# Shaping a minibinder against a mycobacterial STAS domain

Our target was a STAS domain-containing protein from Mycobacteriaceae. Its site combined a loop bearing F71, F72 and G73 with helical residues including V74, F77, R104, R107 and V108, with E39 and P111 in other loops.

Target sequence: MSLATGFPTDEPALPRERVRFATTTSARASVMIVTADGELDAANALSLGKHVEGELESASRLVVDLRGLEFFGVQGFSILHRINVMCSRYSVNWVVLAGTEVDRVLRVCDPDGGLPVANSMEAAVATVTRPPRSHLRLVTSR

Starting minibinder, 83 residues: HSKGKRRVRMLIFRRGDYLVAEGVVVKGDEFKLYDISAKSLEELKKIVVEKVSKENGLDEEEVKKFLEKVLKNPYYYSAPLNA

The binder faced this surface mainly with three strands. Whether a swap helped, hurt or preserved binding was judged by computation, and the structures too were computed rather than measured. Each design was built on the best so far, which I'll call the parent sequence.

## 1. D35E

Honestly, the D35E mutant looked like a step backward in the prediction, and it was dropped. On the binder's third strand, D35 had rested against target V74. Glutamate kept the charge and added one carbon, but the complex could not be placed reliably, so the cause stayed unclear.

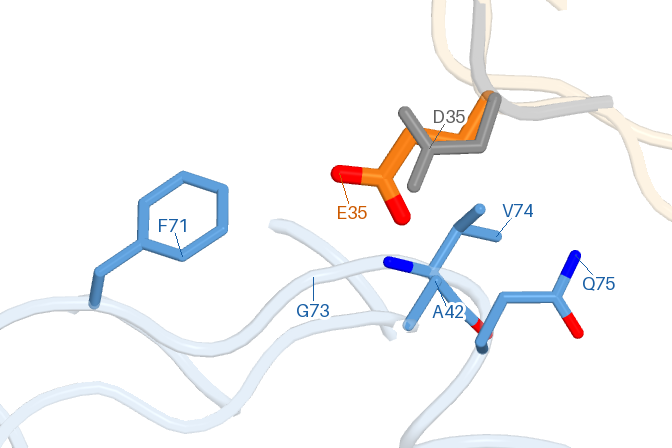
D35E is overlaid on the parent's pose, with the old side chain gray, the new one orange, and target residues including F71, G73 and V74 blue. Here and below, any dashes link polar atoms that lie close in one sampled model; the text follows the consensus of the predictions, so the two can differ.

## 2. E22Q

The E22Q mutant was classified as strongly enhancing predicted affinity, and it became the parent sequence. On the second strand, E22 had touched target V74 and formed a salt bridge with target R104. Glutamine kept the first contact and traded the bridge for a hydrogen bond to the target's F72 backbone. Its amide can donate a hydrogen bond, as a carboxylate cannot, which probably suited this spot.

Binder R9 and D35 also gained hydrogen bonds to the target backbone, at V108 and V74 respectively, while a few packing contacts changed elsewhere.

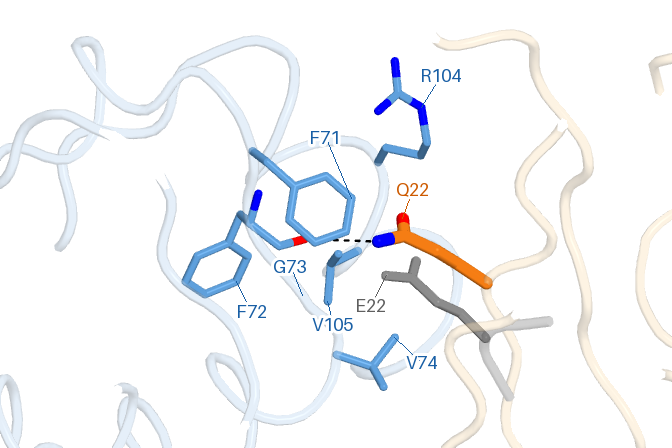
E22Q is shown with target F72, V74 and R104.

## 3. L11E, G23L and L33Q

My guess from the modelling was that L11E, G23L and L33Q together greatly weakened binding, so the parent stood. Binder L11, on the first strand, had leaned on target R107 and V108, and binder L33, on the third, on target V74. G23, on the strand between, had only grazed the target. No dependable pose emerged. Making two greasy contacts polar could have hurt, as could adding bulk at the glycine.

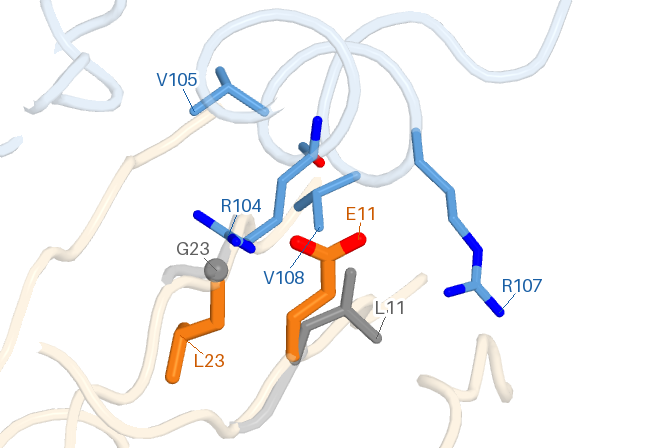
L11E and G23L are overlaid on the parent's pose beside target R104, R107 and V108.

## 4. R15L, F31K and K51E

R15L, F31K and K51E, applied to this parent, yielded a far looser predicted binder and were discarded. Binder R15 had paired with target E39 and lain against target F71, while binder F31 had met target F77. K51, on a binder helix, had no lasting contact. Without a trustworthy pose, I could only suspect the removal of a salt bridge and an aromatic contact.

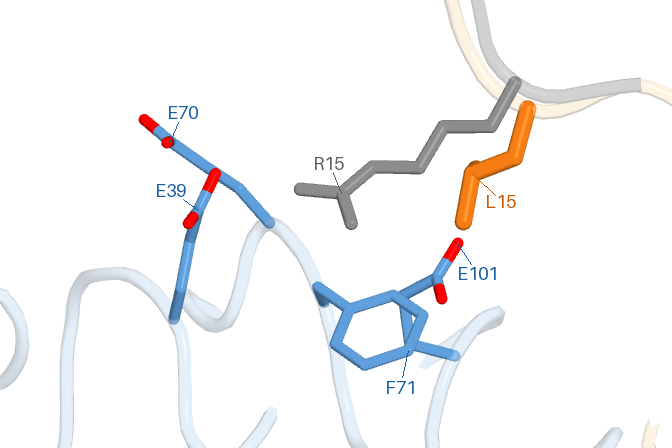
R15L is overlaid on the parent's pose near target E39 and F71.

## 5. F13L, Q22E and F31M

Honestly, the F13L, Q22E and F31M mutant looked like a setback for predicted binding, and the parent stayed. The pose shifted, though binder L13 still met target R104, and binder M31 touched target C109 as well as F77. Binder E22 bonded to the target backbone at V74 instead of F72. Undoing the earlier glutamine swap was the likely culprit, but it was not isolated here.

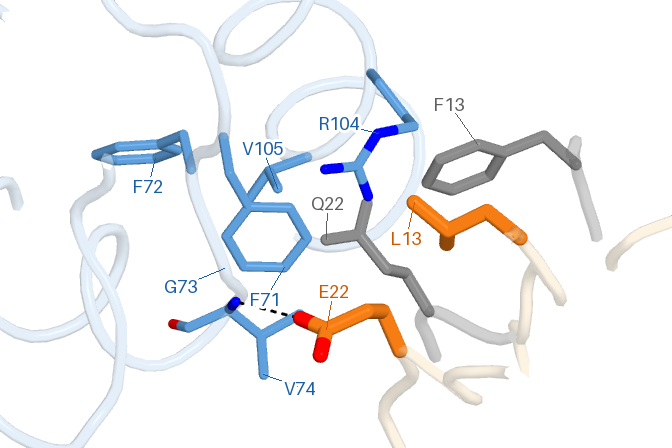
Q22E and F13L are shown with target F72, V74 and R104.

## 6. K32R

The K32R mutant was classified as neutral for predicted affinity and was not kept. Although this position lay between two contacting residues on the binder's third strand, neither side chain engaged the target steadily. Strand neighbours generally point in opposite directions, which may explain the indifference.

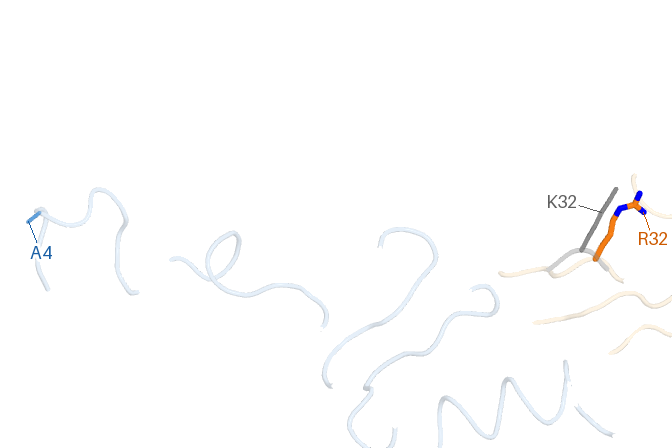
K32R is shown with target A4.

## 7. Y75D

My guess from the prediction was that Y75D strengthened binding, and it joined E22Q in the parent sequence. Neither tyrosine nor aspartate in this binder loop held a lasting target contact, and binder F31 lost its contact with target F77. The contacts did not explain the gain.

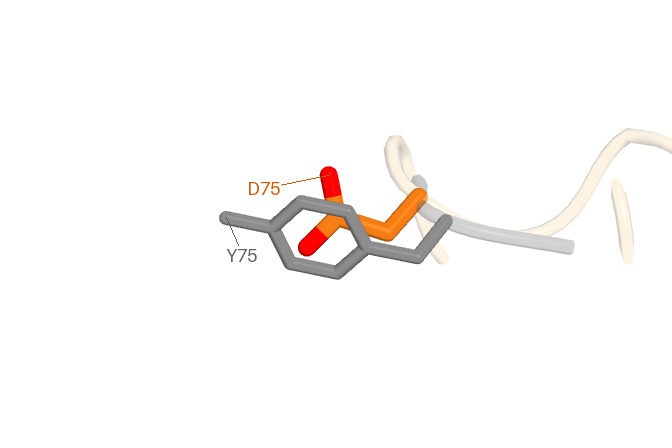
Y75D is shown with no target residue close enough to draw.

## 8. R9S

R9S yielded a much looser binder in the model and was rejected. From the first strand, R9 had lain against target V108 and P111 and hydrogen-bonded to the V108 backbone. Serine merely brushed that valine, apparently too short to do the same work. Packing gained by binder V24 and F31 did not compensate.

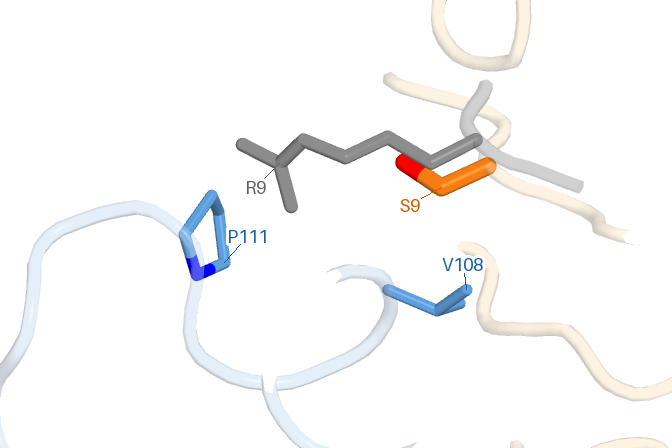
R9S is shown with target V108 and P111.

## 9. F13Y, Y18R and D35E

Honestly, the F13Y, Y18R and D35E mutant looked like an improvement in predicted binding, and all three swaps were carried forward. Binder Y13 kept the ring against target R104, and position 18 had no steady contact before or after. Binder E35 retained aspartate's packing and backbone hydrogen bond at target V74 while also reaching target F71 and G73. Binder L33 picked up target F77.

That extra reach was a tempting explanation, but D35E alone had hurt the starting design. Its effect may have depended on the surrounding sequence, or its companions may have supplied the gain.

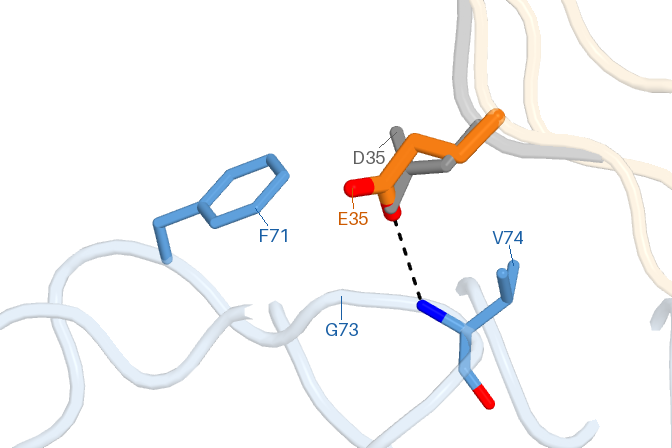
D35E is shown with target F71, G73 and V74.

## 10. Q22A, L33A and E35S

The Q22A, L33A and E35S mutant was classified as sharply reducing predicted affinity, and it was set aside. The original side chains had covered target F71, G73, V74 and F77 and bonded to the target backbone. Shortening them left no reliable pose, plausibly because too little remained to hold this patch.

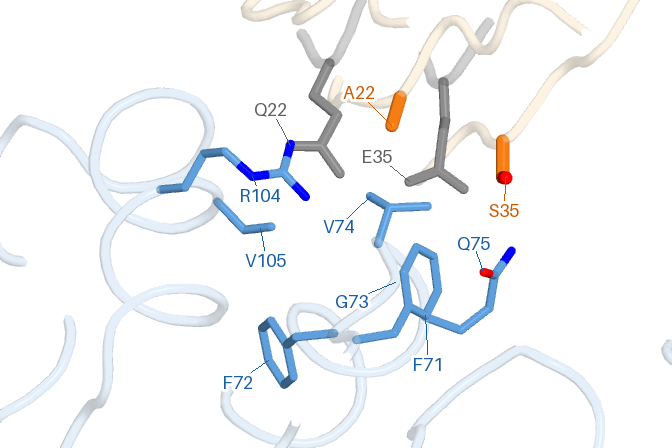
E35S and Q22A are shown with target F71, F72, G73 and V74.

## 11. V24F, L33I and E35H

My guess from the calculation was that V24F, L33I and E35H weakened binding severely, so none was kept. Binder V24 had sat against target V108, with binder L33 and E35 both on target V74. Added rings and altered branching might have spoiled a close fit, but no convincing pose was available to check.

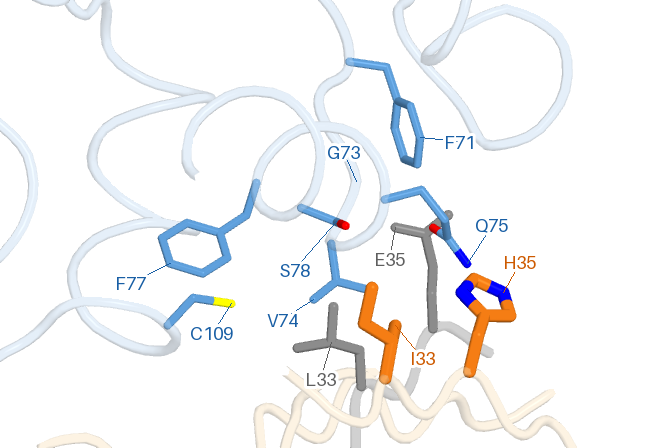
L33I and E35H are shown with target F71, V74 and F77.

## 12. M10L, Y13E and Y77W

M10L, Y13E and Y77W together yielded a far looser predicted binder, leaving the parent unchanged. Binder position 10 still only skimmed target V108, while W77 in the binder's loop added that valine to its contact with target R107. Binder E13 touched target F71 and formed a salt bridge with target R104, but sat near the negative target E101.

Repulsion may have offset the new bridge, and binder E35 also lost target F71 and G73. No single swap could be blamed.

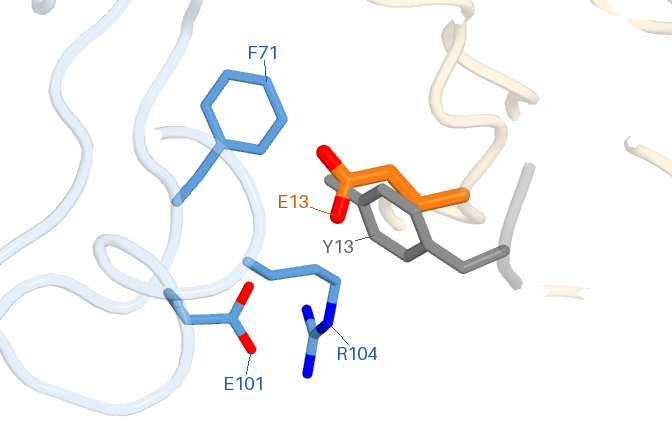
Y13E is shown with target F71, E101 and R104.

## 13. E35F

Honestly, the E35F mutant looked like a large step backward in the model, and it was dropped. Phenylalanine touched target F71 but gave up target G73 and V74, including the backbone hydrogen bond. Binder Q22 picked up similar contacts without rescuing the design. A flexible polar chain seemed to suit this position better than a bulky ring.

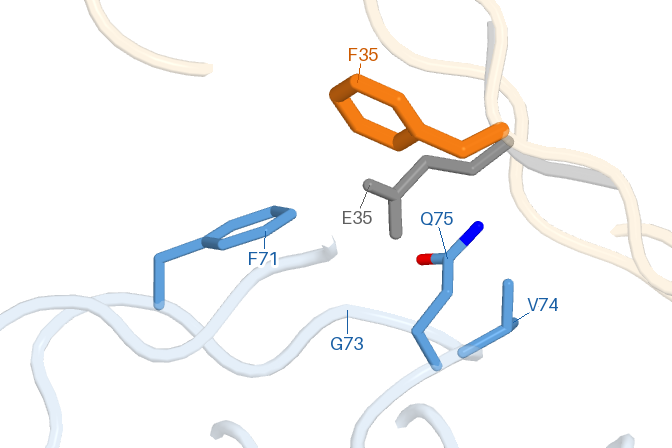
E35F is shown with target F71, G73 and V74.

## 14. Q22L

The Q22L mutant was classified as strongly reducing predicted affinity and was rejected. Leucine left target F72 and V74 for target R104, V105 and V108, and binder E35 lost some packing too. Leucine's side chain cannot hydrogen-bond, which supported the idea that glutamine's link to the target F72 backbone mattered more than greasy contact.

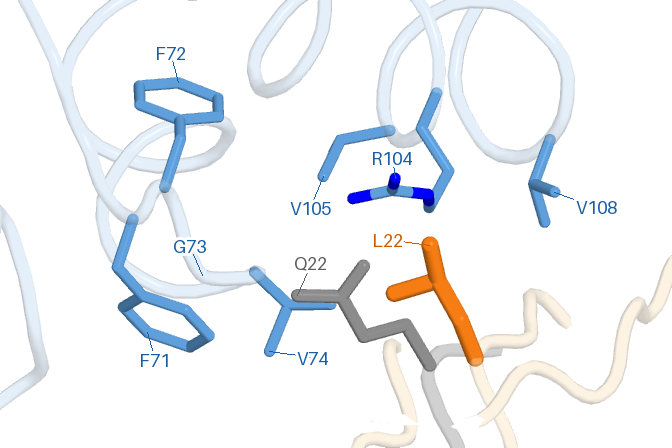
Q22L is shown with target F72, V74, R104, V105 and V108.

## 15. E35S

My guess from the modelling was that E35S weakened binding, so glutamate stayed. Serine only grazed target F71, V74 and Q75 and lost the backbone hydrogen bond, although binder Q22 again gained contacts nearby. Polarity without reach was apparently insufficient, though it cost less than phenylalanine had.

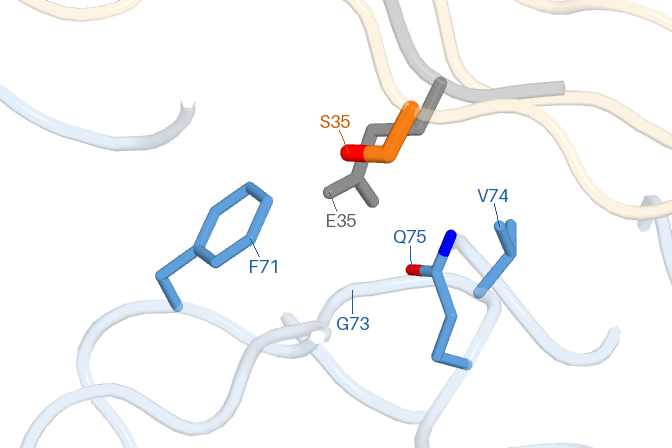
E35S is shown with target F71, V74 and Q75.

## 16. F31L

F31L yielded a predicted binder about equivalent to the parent sequence and was not adopted. Leucine met target F77 as phenylalanine had, suggesting that the ring was dispensable. Binder V24 gained target C109, while binder R9 lost its packing against target V108.

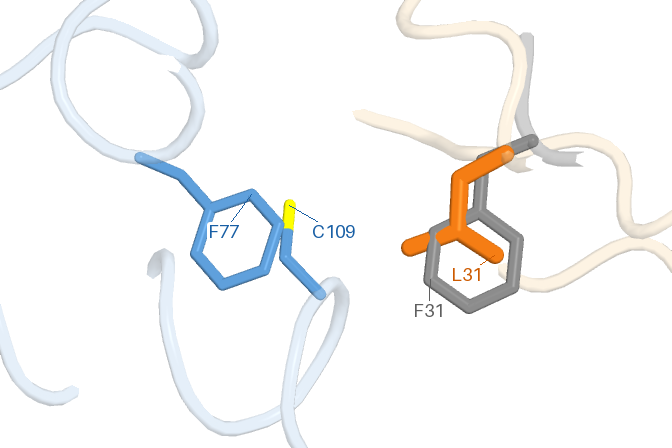
F31L is shown with target F77 and C109.

## What the target wanted

The best design was design 9, carrying F13Y, Y18R, E22Q, D35E and Y75D. Its predicted binding was far better than at the start, and its interface was modelled with confidence.

Final sequence: HSKGKRRVRMLIYRRGDRLVAQGVVVKGDEFKLYEISAKSLEELKKIVVEKVSKENGLDEEEVKKFLEKVLKNPDYYSAPLNA

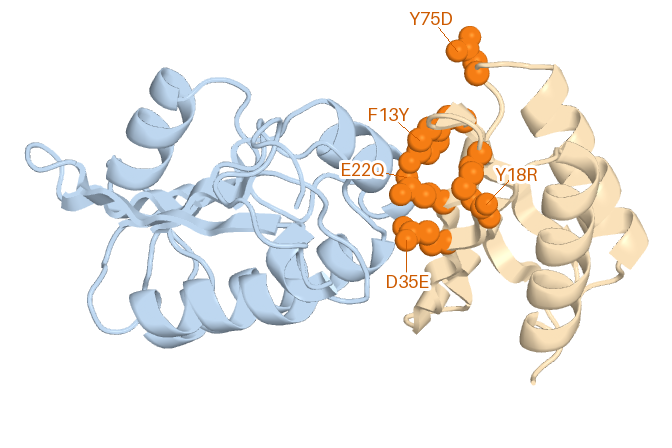
The final complex is shown with the target pale blue, the binder pale orange, and side chains that differ from the start as orange spheres.

The predictions favored long polar binder side chains that reached the target's backbone: R9 to target V108, Q22 to target F72 and, in the final background, E35 to target V74. Around them, the best design kept hydrophobic L11 and V24 on target V108, L33 on target V74 and F77, and F31 on target F77, where leucine served about as well. Binder Y13 lay against target R104, binder Y77 against target R107, and binder R15 paired with target E39, though none of these three was tested alone.

The predictions disfavored serine at binder position 9, glutamate or leucine at 22, and serine or phenylalanine at 35. More tentatively, the combined swaps argued against making the hydrophobic contacts polar or placing an acid near target E101.